Side-chain swaps in a nanobody against a HIT domain-containing protein

Target, a HIT domain-containing protein from Lactobacillaceae: MTTSKQTNCPFCDKPANEILLSNYLAVAFNDIHPMAPGHMLIVPRRHCQTLFDATPEEQHAMMDLLSQAKQSLDVQLHPRGYQVFSHVGQIAGQRVDHAHIHLVPVA

Starting nanobody binder, numbered sequentially along its chain: QVQLQESGGGLVQAGGSLRLSCVASGRSISNDFMVWFRQAPGKERKFVAAIDGGRTHYAESVKGRFTISRDNAKNTVHLQMNSLKPEDTAVYYCHSLDPATNEEYWGKGTQVTVSS

Predicted structure:
Amino acid sequence: MTTSKQTNCPFCDKPANEILLSNYLAVAFNDIHPMAPGHMLIVPRRHCQTLFDATPEEQHAMMDLLSQAKQSLDVQLHPRGYQVFSHVGQIAGQRVDHAHIHLVPVA
Amino acid sequence: QVQLQESGGGLVQAGGSLRLSCVASGRSISNDFMVWFRQAPGKERKFVAAIDGGRTHYAESVKGRFTISRDNAKNTVHLQMNSLKPEDTAVYYCHSLDPATNEEYWGKGTQVTVSS
Repeated sequence: MTTSKQTNCPFCDKPANEILLSNYLAVAFNDIHPMAPGHMLIVPRRHCQTLFDATPEEQHAMMDLLSQAKQSLDVQLHPRGYQVFSHVGQIAGQRVDHAHIHLVPVA
Repeated sequence: QVQLQESGGGLVQAGGSLRLSCVASGRSISNDFMVWFRQAPGKERKFVAAIDGGRTHYAESVKGRFTISRDNAKNTVHLQMNSLKPEDTAVYYCHSLDPATNEEYWGKGTQVTVSS
């Protein structure tokens, strides 16, 4: 009962040494197929399928972590801008059934 | 072996107060993300409050009524619940997240019942 994780979900099972930032309801790590250097994913700790299945508190925690991730990348990479998006549903390009936000630096 | 043990639940009339405690053993929780969740019958477990270093976070439904605090000397987290409503009736779970290992620990829960 007590865990909100799902087997065979790569985001639920992300090793601690790959987690770059975390907070009370969310974690952030590198995308394994990055669109650009520093491409990060921000995901809720609980397994839920899309951004819209996350609770308001989870969405808030993800936005907090997104802001921390952007600040970290500002210092590390000094990008000129960012793309921020979420694919909701397989038809829209979602490939992992665990909610995630892409943060993509643009040089 | 890491264990979290909640206490302080019970039956209370609407408008009343309860103070929950969560005592950890087997490791220090001073650097953990400590979270209270609650689960009403037939519902999903919902976030209530978190303490993360010196910052606290609350679900909108409990802001101003509930206060989370941490006593590192006693390896304990508290949830002070004031102005209780029947909607607060649930099993309350203590949850510990170790940010260094990404390990999660759960207590067994304590029942809070608020009668009208």

All structures and binding outcomes here are computer predictions of the interface, not measurements.

1. What does F33R/E104L, in CDR1 and CDR3, do to the starting design, our first reference? Result: The modelled interface deteriorates sharply. In the reference, binder F33 rests against target S22, N23 and Y24, and binder E104 forms a salt bridge with target K5. The candidate gives up both an aromatic ring and a negative charge and cannot be placed reliably, so neither swap can be singled out.

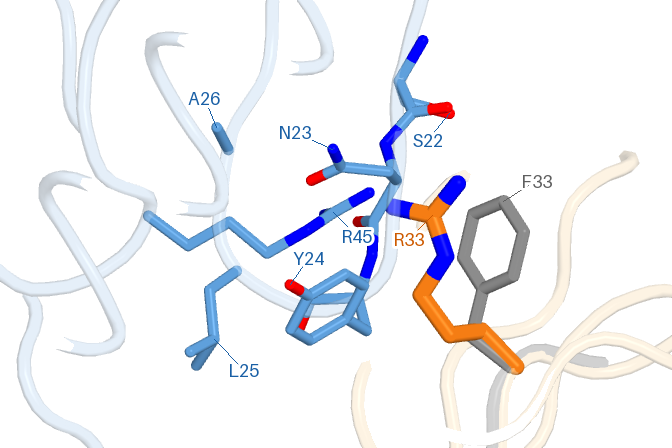
F33R near target S22, N23 and Y24, with the old side chain gray, the new one orange and target residues blue. Here and below, any dashes link polar atoms that lie close in one sampled model; some don't hold up in repeat predictions, and the text doesn't count them.

2. How does E104Y, in CDR3, fare? Result: There is a large deterioration in the modelled interface. The salt bridge to target K5 is gone, and the binder sits differently, with its tyrosine against target R46. A neutral ring probably cannot replace an acid beside the lysine.

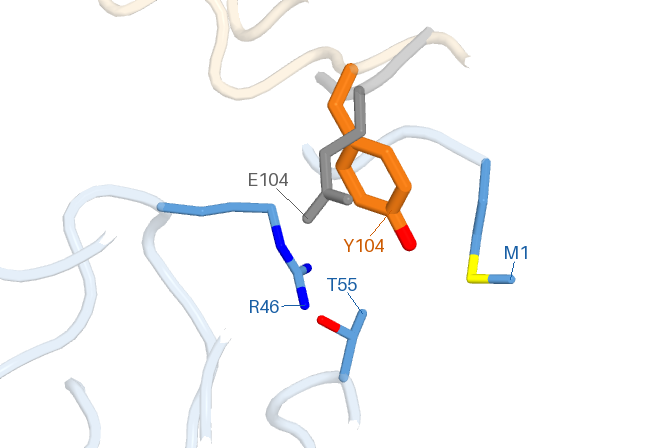
E104Y with target M1, R46 and T55.

3. What follows from V35A in CDR1? Result: The modelled interface deteriorates. Binder V35 only grazes target Y24, and alanine keeps no lasting contact. The valine may help fill the space beside that ring or support neighboring binder side chains.

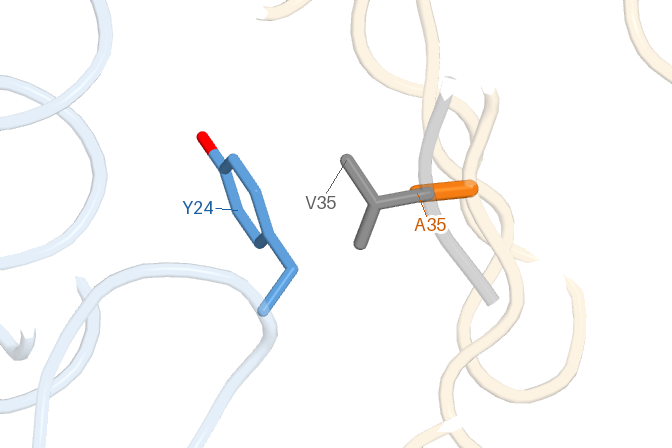
V35A beside target Y24.

4. What happens with F33Y, which adds a hydroxyl to the CDR1 ring? Result: The modelled interface holds about level. The tyrosine touches only target N23, while binder V35, F37 and L97 pick up target Y24, T3 and N23, respectively. These gains may offset the lost links from binder A59, N102 and E104 to target E57, R45 and K5. The reference stays.

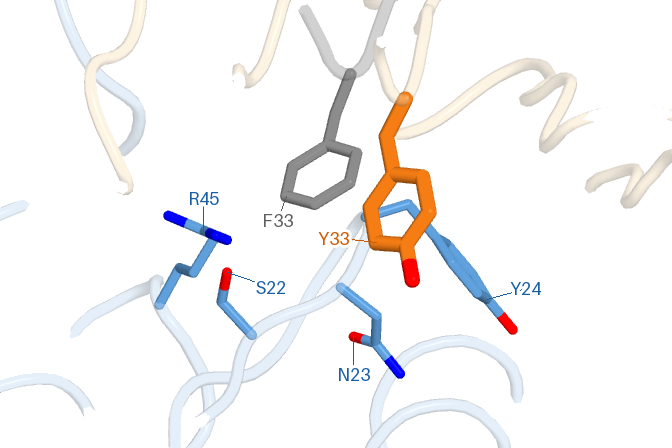
F33Y with target S22, N23, Y24 and R45.

5. What about the pair F33Y/E104I? Result: The modelled interface deteriorates severely. No dependable placement emerges. Because F33Y alone changes little, suspicion falls on putting a hydrocarbon in place of the acid facing target K5, or on the combination.

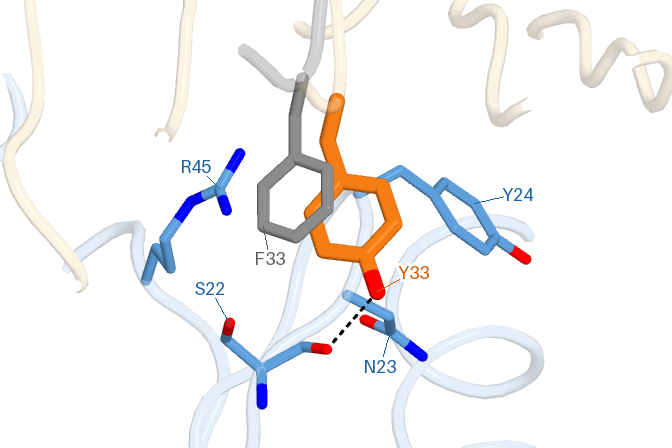
The F33Y swap of this pair, near target S22, N23 and Y24.

6. How does A50Y, in CDR2, compare? Result: The modelled interface deteriorates greatly. Binder A50 lies against target Y24 in the reference, whereas the candidate has no reliable pose. A space that suits a methyl group probably cannot take a whole ring.

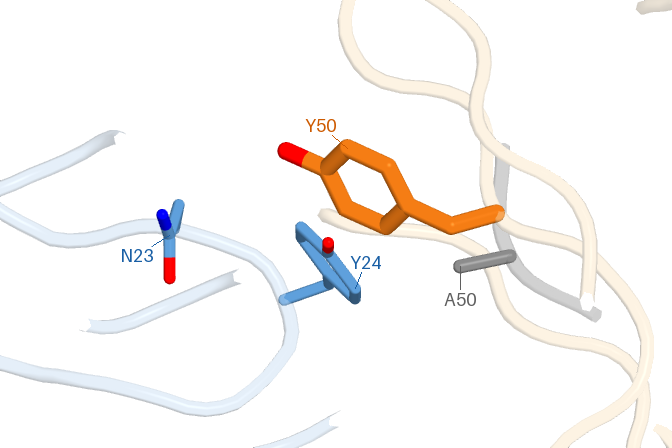
A50Y beside target N23 and Y24.

7. What does F33L do in CDR1? Result: The modelled interface is essentially unchanged. Leucine keeps target N23 and Y24 but loses S22, and binder V35 settles against target Y24. Binder N102 trades its hydrogen bond with target R45 for bonds to the backbone of target A16 and I19. A ring seems dispensable here, though the swap is not kept.

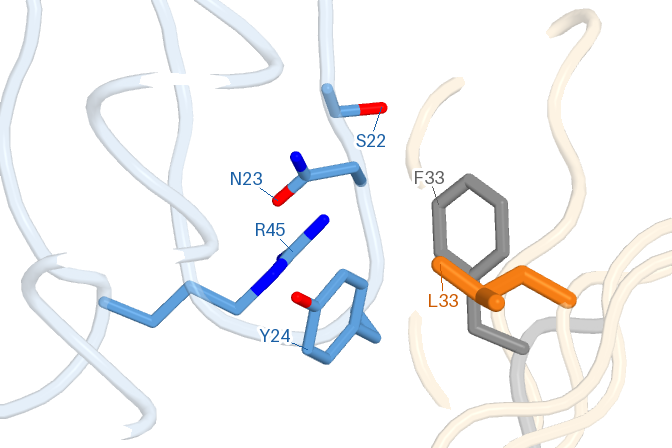
F33L with target S22, N23, Y24 and R45.

8. What comes of N102I in CDR3? Result: The modelled interface deteriorates. Isoleucine still touches target A16 and I19 but cannot make asparagine's hydrogen bond to target R45. Binder E104 also loses target K5. Packing alone seems insufficient at this position.

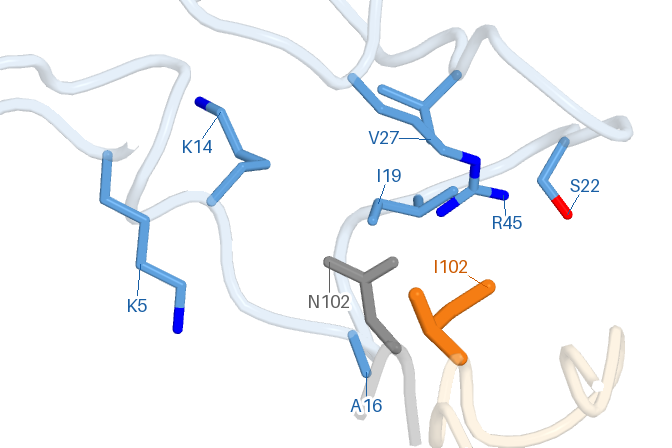
N102I among target K5, A16, I19 and R45.

9. And N102V at the same position? Result: Again the modelled interface deteriorates. Valine reaches only target I19, and binder E104 shifts its salt bridge from target K5 to R45. Both nonpolar replacements suggest that asparagine's hydrogen-bonding amide matters.

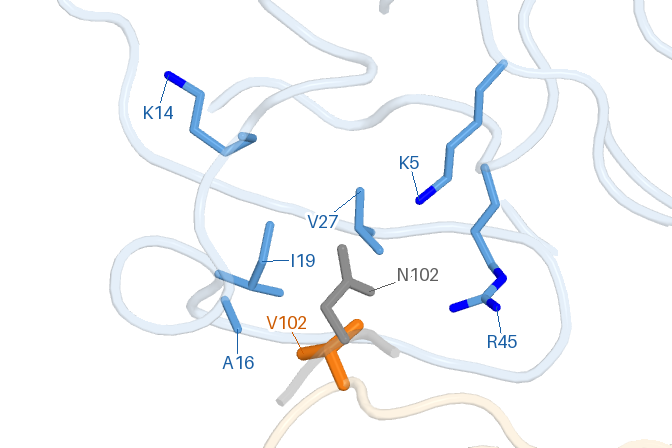
N102V among target K5, A16, I19 and R45.

10. What does E104L do on its own? Result: This candidate's modelled interface deteriorates. As with tyrosine, the binder changes pose, and the new side chain meets target R46 instead of pairing with target K5. The missing charge is the likely common cause. Candidate 1 falls further, suggesting that F33R adds harm there.

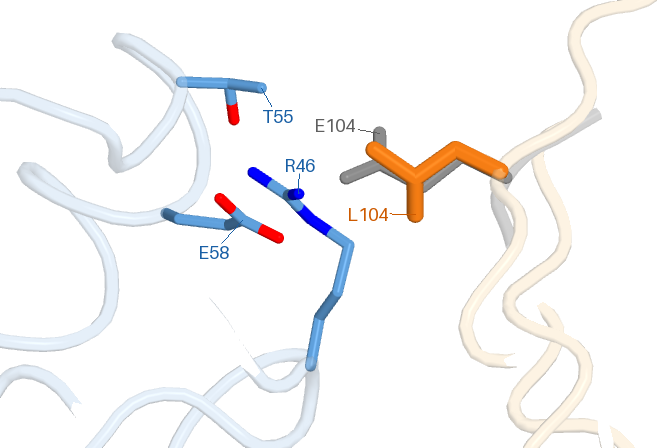
E104L with target R46, T55 and E58.

11. How does the CDR2 pair D52E/H57F fare? Result: The modelled interface improves, and this candidate becomes the reference. Binder D52 hardly reaches target N23, but the longer glutamate lies against N23 and Y24 and hydrogen-bonds to the Y24 backbone. Binder F57 keeps histidine's contact with target Y24 and adds target H60. Elsewhere, binder V35 gains target Y24, binder F33 loses target S22 and Y24, and binder N102 switches its hydrogen bonding as in candidate 7. Longer reach and a more hydrophobic ring may both help, but their effects are not separated.

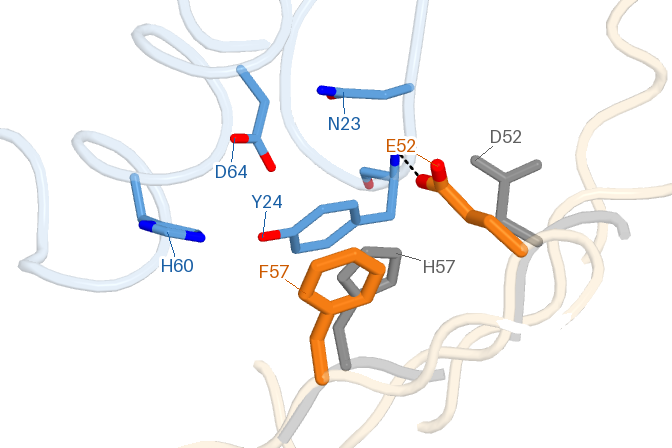
D52E/H57F with target N23, Y24, H60 and D64.

12. What happens with F33V in CDR1? Result: The modelled interface improves, so the swap is carried forward. The reference's phenylalanine touches only target N23, whereas valine meets target Y24. Binder E44 gains a hydrogen bond to target S4 and binder L97 reaches target N23, although binder E52 loses its backbone bond. A compact side chain may fit better beside the altered CDR2.

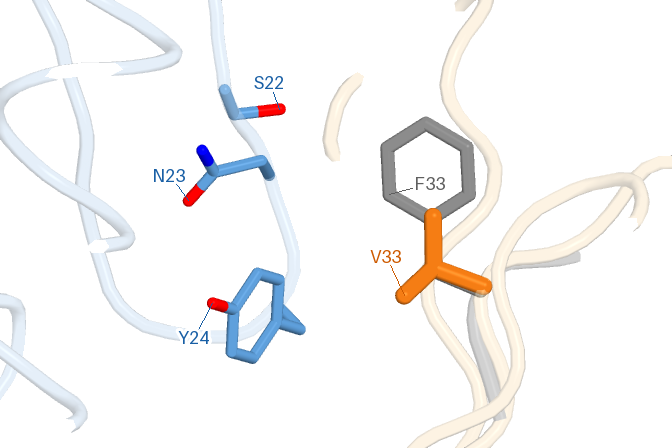
F33V beside target S22, N23 and Y24.

13. What is the effect of L97W in CDR3? Result: A steep deterioration of the modelled interface follows. Leucine touches target N23 and R45, while tryptophan spreads across target S22, V27 and R45. Binder N102 gains a bond to the target K14 backbone, but binder V35, E44 and R55 lose target Y24, S4 and D64, respectively. The bulky ring probably pushes other parts of the interface apart.

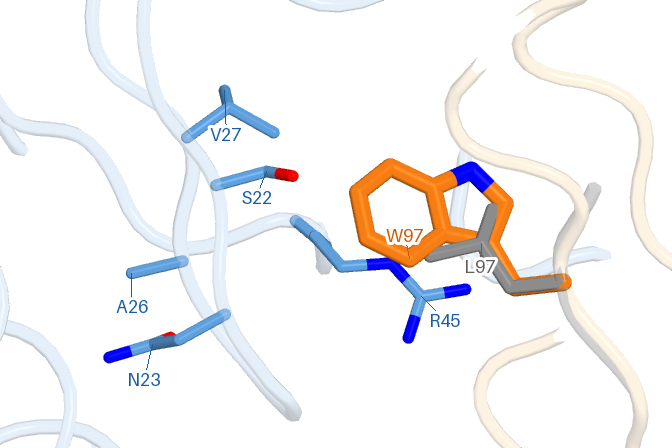
L97W with target S22, N23, V27 and R45.

14. And L97I at the same position? Result: The modelled interface improves, giving a new reference. Isoleucine keeps target R45 but drops N23, and binder E44 loses its bond to target S4. The contacts do not explain this gain.

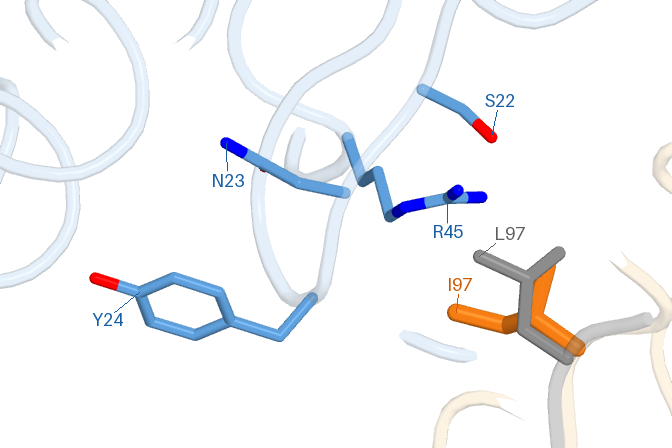
L97I with target S22, N23, Y24 and R45.

15. What follows from E52S/T101L, in CDR2 and CDR3? Result: The modelled interface deteriorates. The short serine loses glutamate's contact with target N23, while binder residue 101 only brushes target A16 either way. Binder I97 gains target Y24, but binder E44 loses a salt bridge to target R46. Reduced reach at 52 is a plausible cause, though neither swap is tested alone.

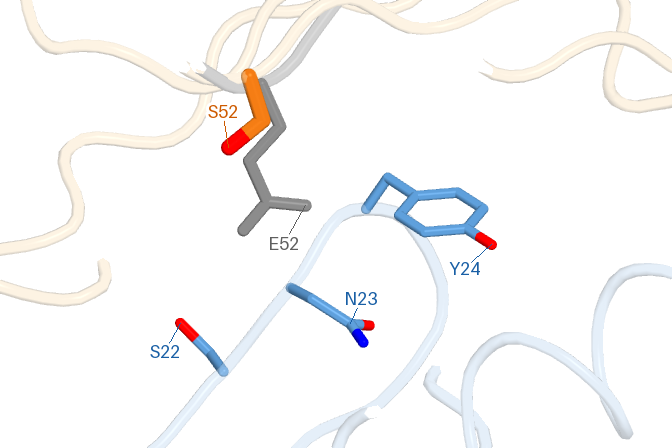
E52S beside target S22, N23 and Y24.

16. How does A50N/E104Y, in CDR2 and CDR3, compare? Result: The modelled interface deteriorates drastically. The candidate finds no trustworthy pose. It puts a larger, polar group where alanine meets target Y24 and removes the acid that now pairs with target K5 and R45. Either swap, or both, could be responsible.

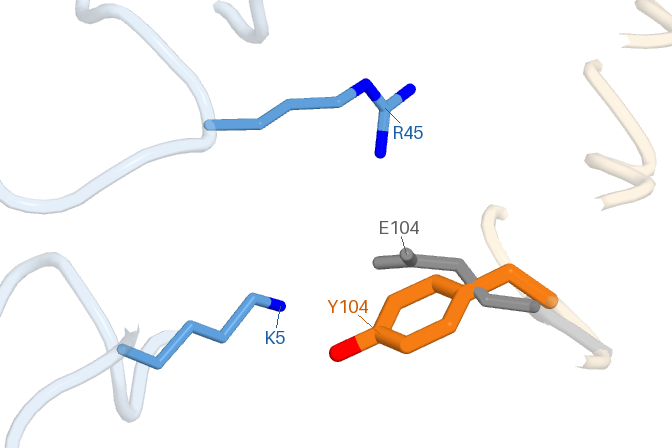
E104Y with target K5 and R45.

17. What does I97Q do in CDR3? Result: The modelled interface stays much the same, and the reference keeps isoleucine. Glutamine retains the contact with target R45, adds target Y24, and hydrogen-bonds to that arginine and the Y24 backbone. The cost of taking its amide out of water may cancel the benefit of these bonds.

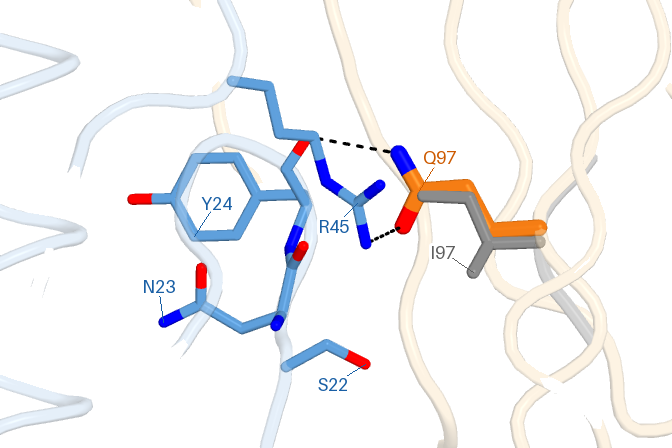
I97Q with target S22, N23, Y24 and R45.

The best design is candidate 14, carrying F33V/D52E/H57F/L97I. Its interface is confidently modelled and greatly improved over the start.

Final sequence: QVQLQESGGGLVQAGGSLRLSCVASGRSISNDVMVWFRQAPGKERKFVAAIEGGRTFYAESVKGRFTISRDNAKNTVHLQMNSLKPEDTAVYYCHSIDPATNEEYWGKGTQVTVSS

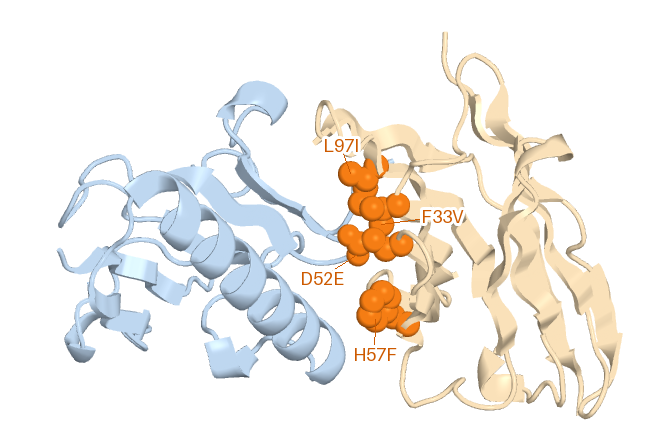
The final complex, with the target pale blue, the binder pale orange and the F33V/D52E/H57F/L97I side chains as orange spheres.

What does this target want from a binder? The predictions favor a hydrophobic cradle around target Y24, built from binder V33, V35, F47, A50 and F57, with binder F37 and F47 covering target L25. Within it, they favor a compact valine at 33, valine over alanine at 35 and a small residue at 50. Glutamate at 52, reaching target N23, and phenylalanine at 57 are supported as a pair.

Around the cradle, the predictions favor polar partners. Binder 104 does best as an acid facing target K5 and R45, and binder 102 as an asparagine bonding to target S22 and the backbone of target A16 and I19. Binder E44 and R55 add salt bridges to target R46 and D64, though neither is tested by a swap. Binder 97 suits a medium-sized side chain against target R45, with isoleucine and glutamine about equal. The changes to avoid for predicted binding are large rings at 50 or 97, nonpolar replacements at 102 and loss of the charge at 104.